# Side-chain recognition between a minibinder and a DUF7344 protein

A lone phenylalanine provides the only aromatic ring in a mostly helical site on the DUF7344 domain-containing protein of Natrinema. The site also includes aliphatic side chains and several arginines. The binder is a 70-residue miniprotein that meets this surface with its first and third helices. All structures and binding effects described here are computed, and none has been measured.

Target sequence: MTDQDGAESEDPAPIDSSFTALSDPSRRSLCRYAMRTETERVSSEELVDYVVERAPEPVAADADRQTIALELHHVHLPKLANAGLIEYDRQNDVVHVDRATIADRLERARDTISDLQDA

Starting binder: SNLIDAYEGFEKFGPGDPELLRRIRALLEIVRAAPEGGARRERRELRRLMKRGLAEMARILDDILEEARQ

Predicted structure:
């Protein structure tokens, strides 16, 4: 398996973690935000603000914002990190964003979709 | 064929359209239970819906990737 470092020709589950990470509208929106940001470091608070701003109904209660924050910290950021789309430093509450890395991961997922469409 | 692989990818990616996913699941169950060569109408419809689902996934990824290219 030494030839598996980047070829991926043998692995039958090529982009499963990216598909899982992108399965949720909030996670897709977070990816869009990451692709637009000019910085490489984003606080989770900034991401919570973004999610709250885009909520289908206004978020007025602190409890609703706290629920969004808990879901971000415990569900969304870990799934994005597992797919390699971001790096999440939970201890310092910092998300590291590299737009080139995100683009590379999504391009690989896009290639997989194209292969399935051509089947 | 690649229908199983496409379904697994679409299921993990999930709904931009929850009704589409539900219909695909229902058809897949019928196709899986059918004998070889059976459920021909259901197989055709499943392929059509999966093609639509794959196009939706492609569009979602293309939109995100377009922001990176600028």

Each mutant is made from, and compared with, the best design so far, called the reference. Substitutions are always in the binder.

1. With Phe10→Met + Gly14→Asn, the modelled interface improves. Position 10, in helix 1, has no stable target contact before or after, and loop position 14 still only grazes target Ser23. Elsewhere, binder Ala6 gains packing against target Leu116, and binder Leu61 against target Leu22. The benefit may be indirect and cannot be assigned to either substitution alone. Both are carried forward.

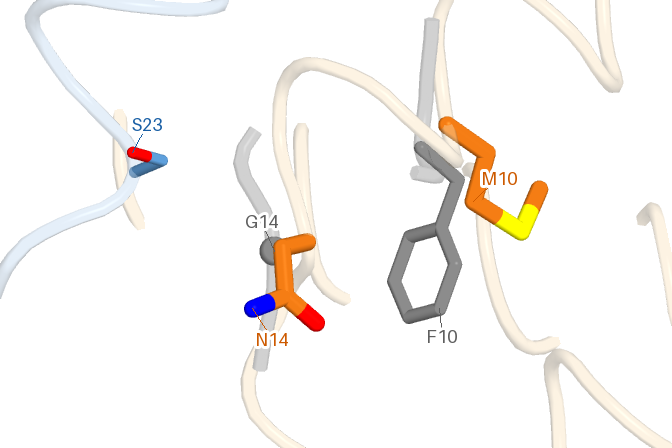
Phe10→Met + Gly14→Asn with target Ser23, showing old side chains in gray, new ones in orange and the target residue in blue. Only one of the repeated predictions is pictured each time, with dashes for its possible hydrogen bonds; the text follows the consensus of the predictions, so the two can differ.

2. Phe13→Tyr underperforms in silico. In the reference, this helix 1 ring lies against target Phe19 and Leu22, whereas tyrosine keeps only Phe19. Binder Leu61 also trades target Leu22 for Leu106. The added hydroxyl probably fits poorly in this nonpolar patch.

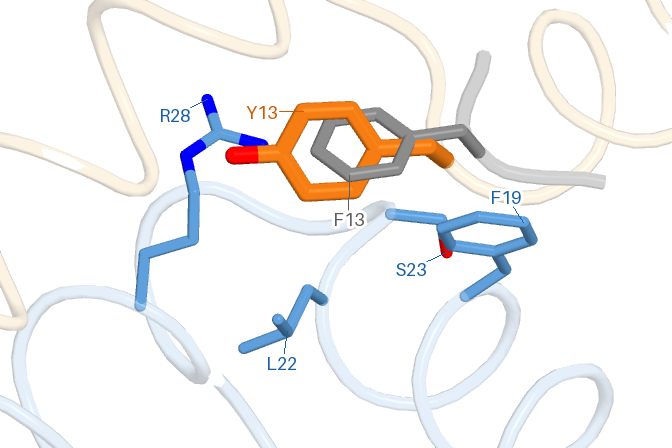
Phe13→Tyr with target Phe19, Leu22, Ser23 and Arg28.

3. Phe13→Lys + Leu65→Lys is far inferior by the score. Before the change, Phe13 covers target Phe19 and Leu22, while Leu65 in helix 3 meets target Leu106 and Glu107. Afterwards, the binder cannot be placed reliably. Putting charges against hydrophobic surface is a likely cause, though the two effects cannot be separated.

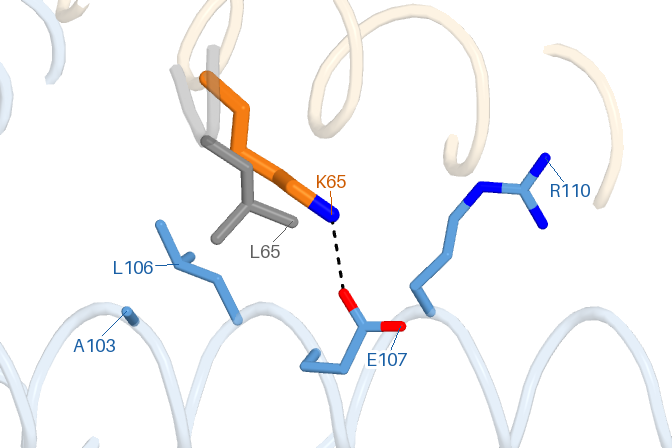
Leu65→Lys with target Ala103, Leu106, Glu107 and Arg110.

4. The modelled interface deteriorates with Lys12→Phe. The helix 1 lysine rests against target Asp16, but the ring merely brushes target Ser23. Binder Ala58 also loses target Arg110, and binder Leu61 loses target Leu22. A flexible cation seems better suited than an aromatic group to this acidic neighbour.

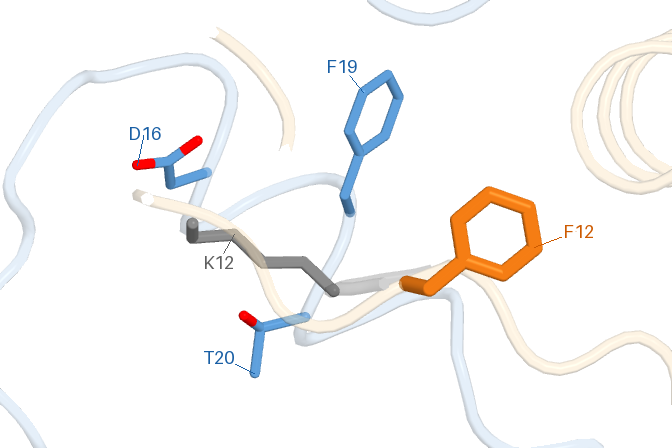
Lys12→Phe with target Asp16, Phe19 and Thr20.

5. Gly9→Glu + Met57→Phe underperforms severely in silico. Position 9, in helix 1, gives up a marginal contact with target Phe19. Position 57, in helix 3, keeps target Phe19 but exchanges Ile113 for Leu22. The binder shifts, and its Ala6, Lys12 and Phe13 part from target Leu116, Asp16 and Leu22, respectively. Extra bulk at either position could be responsible.

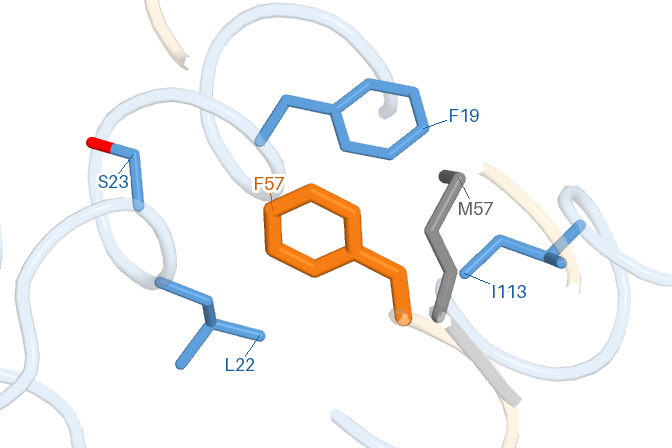
Met57→Phe with target Phe19, Leu22, Ser23 and Ile113.

6. The Ala6→Pro + Met57→Asp mutant is inferior by the score. Proline scarcely reaches target Leu116, where alanine packs, and aspartate retains target Ile113 without Phe19. Binder Phe13 and Leu61 lose target Leu22, and binder Ala58 loses target Arg110. Proline may distort helix 1, and a short carboxylate side chain is probably a poor substitute for methionine.

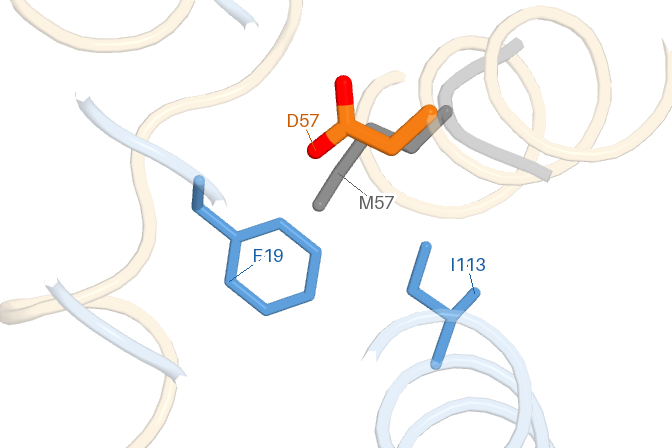
Met57→Asp with target Phe19 and Ile113.

7. Leu3→Phe leaves the score essentially unchanged. Neither side chain at this helix 1 position engages the target persistently, which may explain the tolerance. Binder Ala6 loses target Leu116 at no evident cost. The substitution is not retained.

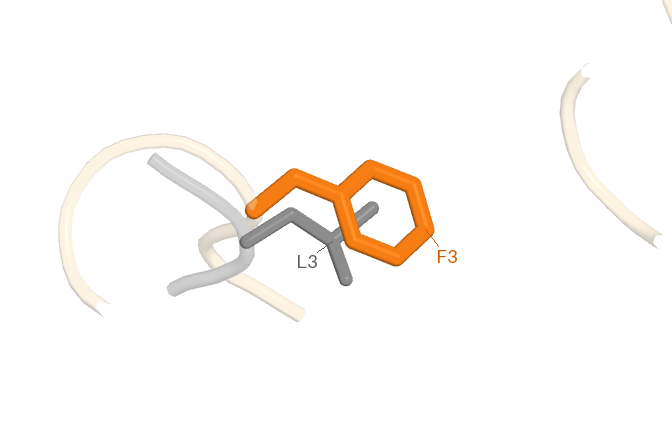
Leu3→Phe, with no target residue near enough to be drawn.

8. With Phe13→Arg, the modelled interface deteriorates sharply. Arginine stays against target Phe19 and forms a salt bridge to target Asp16, but leaves Leu22. Binder Lys12 loses its own contact with that aspartate, and binder Leu61 loses target Ile113. The new ion pair apparently cannot repay the lost hydrophobic packing.

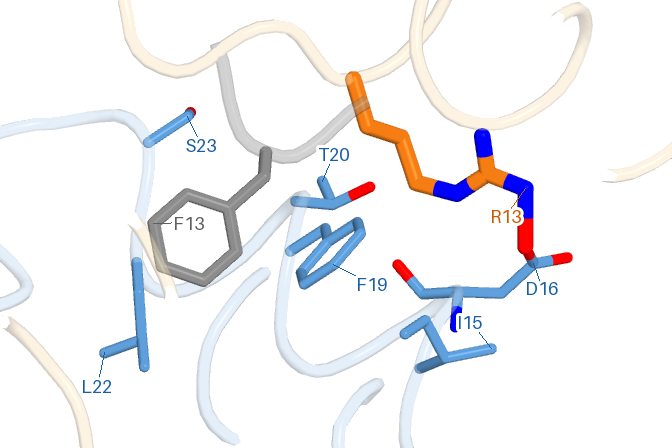
Phe13→Arg with target residues including Asp16, Phe19 and Leu22.

9. Leu61→Ile outperforms the reference in silico. This helix 3 residue keeps target Leu22, Ala109 and Arg110 while exchanging Ile113 for Leu106. Binder Asn14 gains a backbone hydrogen bond to target Arg28, and binder Ile64 reaches target Cys31, although binder Ala6 loses target Leu116. Moving the side-chain branch nearer the backbone preserves size and hydrophobicity, and may seat the helix more snugly. This mutant becomes the reference.

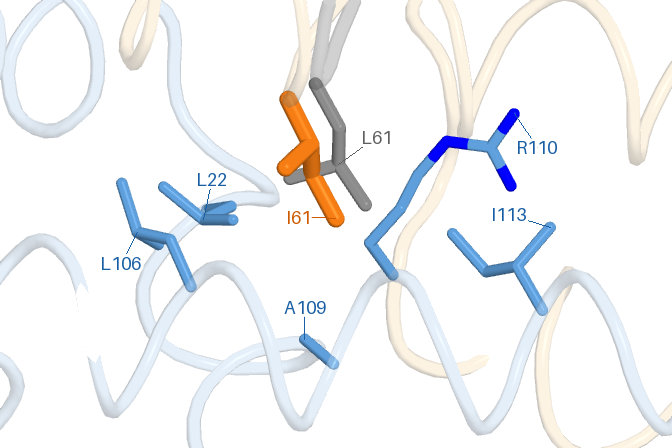
Leu61→Ile with target Leu22, Leu106, Ala109, Arg110 and Ile113.

10. Met57→Gln is greatly inferior by the score. Methionine spans target Phe19 and Ile113, whereas glutamine holds only Ile113, and the hydrogen bond from binder Asn14 to target Arg28 disappears. Because the side chains are similar in length, the polarity of the amide is the likelier problem.

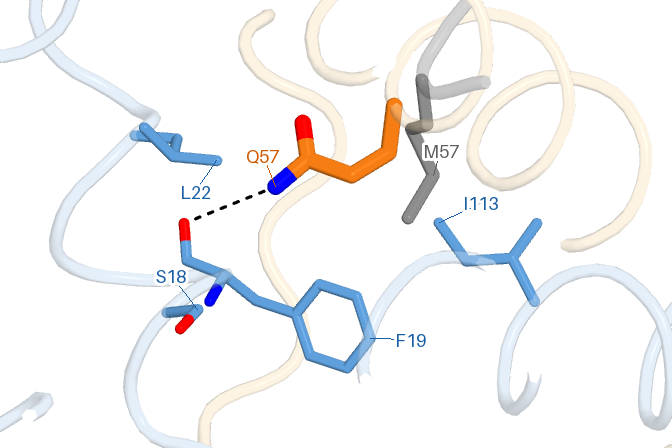
Met57→Gln with target Ser18, Phe19, Leu22 and Ile113.

11. Leu3→Phe + Leu28→Lys underperforms by a wide margin in silico. Previously free of stable contacts, position 3 now meets target Leu116. Binder Met57 gains target Leu22, and binder Glu67 forms a salt bridge to target Arg32. However, binder Asn2, Phe13 and Asn14 lose target Ala119, Leu22 and Arg28, respectively. Binder position 28, in helix 2, has no lasting target contact in either form. Since Leu3→Phe alone is neutral in the earlier reference, suspicion falls on the lysine, which may disturb the binder's own fold.

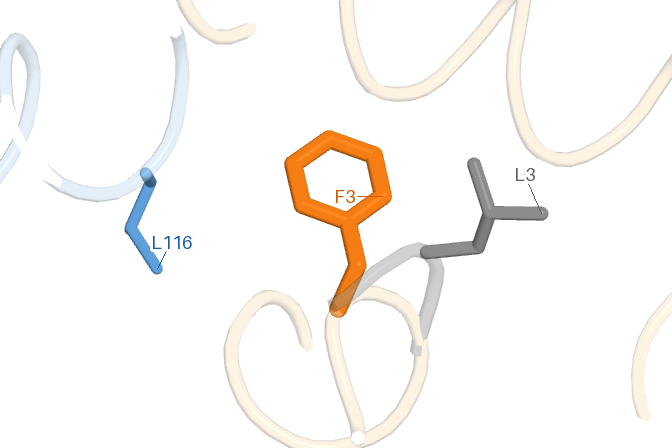
Leu3→Phe with target Leu116.

12. On making Ala58→Arg + Ile60→Val, both in helix 3, the modelled interface deteriorates. Arginine keeps alanine's contact with target Arg110 and adds a hydrogen bond to target Ser114, but brings like charges together. Valine, like isoleucine, lies against target Arg28. Binder Asn14 loses its bond to that residue, while binder Ala6 regains target Leu116. Repulsion is a plausible cost, though the smaller valine may contribute.

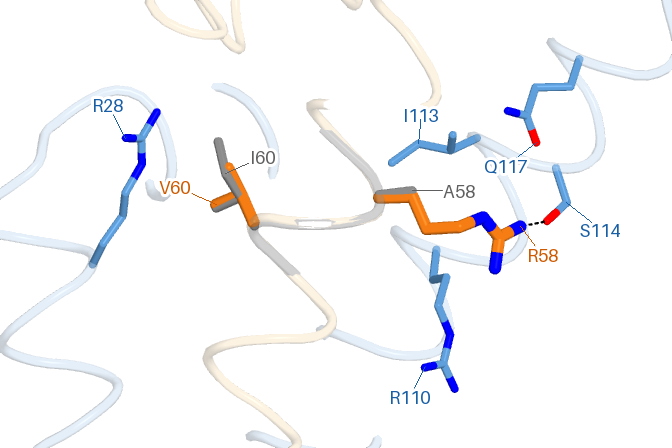
Ala58→Arg + Ile60→Val with target residues including Arg28, Arg110 and Ser114.

13. By the score, Phe13→Met + Leu54→Tyr is far inferior. Methionine preserves the contacts with target Phe19 and Leu22. In helix 3, tyrosine keeps target Leu116 and Gln117 but loses Ile113. That loss may matter, as may the missing flat ring at position 13, but the contacts alone hardly explain so large a decline.

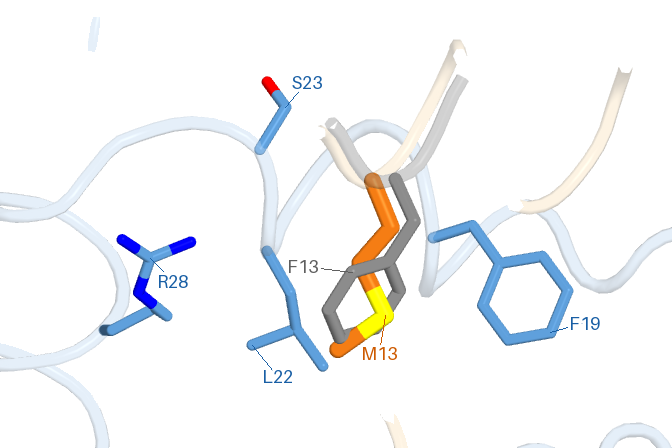
Phe13→Met with target Phe19, Leu22, Ser23 and Arg28.

14. Phe13→Leu + Asp62→Pro underperforms heavily in silico. Leucine leaves target Phe19 and only skims Leu22 and Ser23, while proline abolishes the salt bridge to target Arg110. Binder Asn2, Asn14 and Ala58 also separate from target Ala119, Arg28 and Arg110, respectively. Reduced packing, the missing charge and a proline within helix 3 could each contribute.

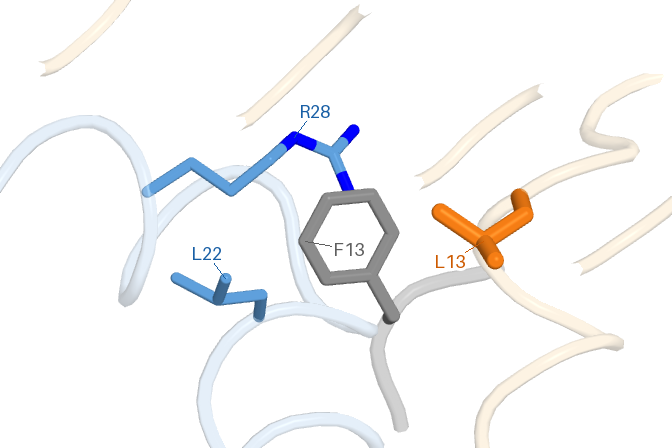
Phe13→Leu with target Leu22 and Arg28, the old binder being superimposed on the new pose.

15. The modelled interface deteriorates greatly with Gly53→His. Neither residue at this helix 3 position makes a stable target contact, yet the binder moves. Its Phe13 leaves target Phe19 and Leu22, and its Asn2 leaves target Ala119. Instead, binder Pro18 and Leu21 meet target Thr20 and Phe19, respectively. The original arrangement may have no room for a large side chain here.

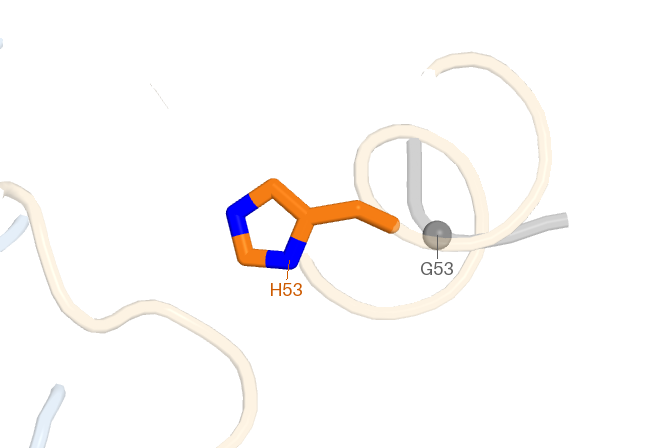
Gly53→His, with no target residue within drawing range.

16. Ile61→Ala is far inferior by the score. Isoleucine sits among target Leu22, Leu106, Ala109 and Arg110, whereas the alanine mutant yields no dependable binding geometry. A methyl group is presumably too small to fill this space.

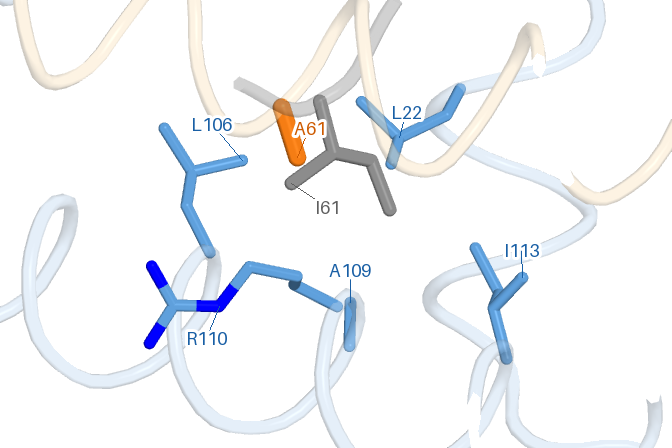
Ile61→Ala with target Leu22, Leu106, Ala109, Arg110 and Ile113.

17. Met57→Ile strongly underperforms in silico. Like glutamine, isoleucine retains target Ile113 and loses Phe19. Binder Asn14 again loses its bond to target Arg28, although binder Ala6 recovers target Leu116. Hydrophobicity alone thus seems insufficient, and methionine's unbranched reach probably matters too.

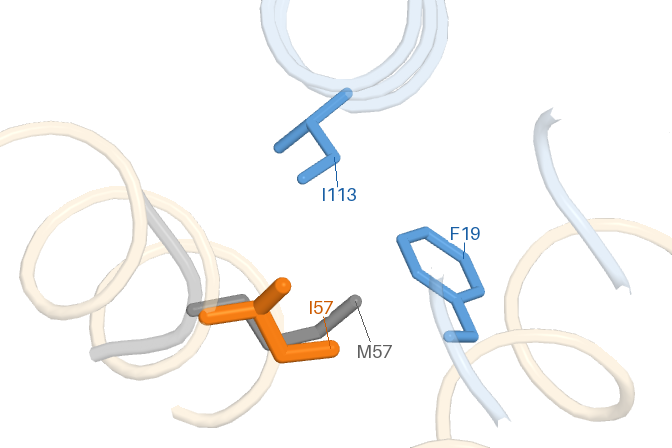
Met57→Ile with target Phe19 and Ile113.

The best design is mutant 9, which carries Phe10→Met + Gly14→Asn + Leu61→Ile. It is far superior to the starting binder by the score, and its interface is predicted with confidence.

Final binder: SNLIDAYEGMEKFNPGDPELLRRIRALLEIVRAAPEGGARRERRELRRLMKRGLAEMARIIDDILEEARQ

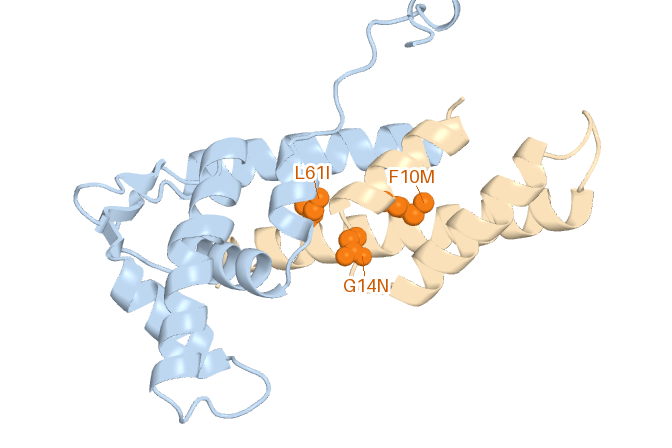
The final complex, with the target in pale blue, the binder in pale orange and the side chains that differ from the start as orange spheres.

The predictions favor a closely fitted hydrophobic centre built on binder positions 13, 57 and 61. Phenylalanine is preferred at 13, against target Phe19 and Leu22. Position 57 calls for the long, flexible, nonpolar methionine, bridging target Phe19 and Ile113. At 61, between target Leu22 and Leu106, isoleucine does better than leucine and far better than alanine. Binder Leu54, Ile64 and Leu65 extend this nonpolar face.

Around that centre, the favored model keeps binder Lys12, the Met10 and Asn14 pair, and salt bridges from binder Asp62 and Glu67 to target Arg110 and Arg36, respectively. The predictions argue against polar or undersized side chains in the centre and against bulk at binder Gly53. More tentatively, because the evidence comes from double mutants, they discourage proline in the contact helices, a positive charge beside target Arg110 and lysine in place of binder Leu28.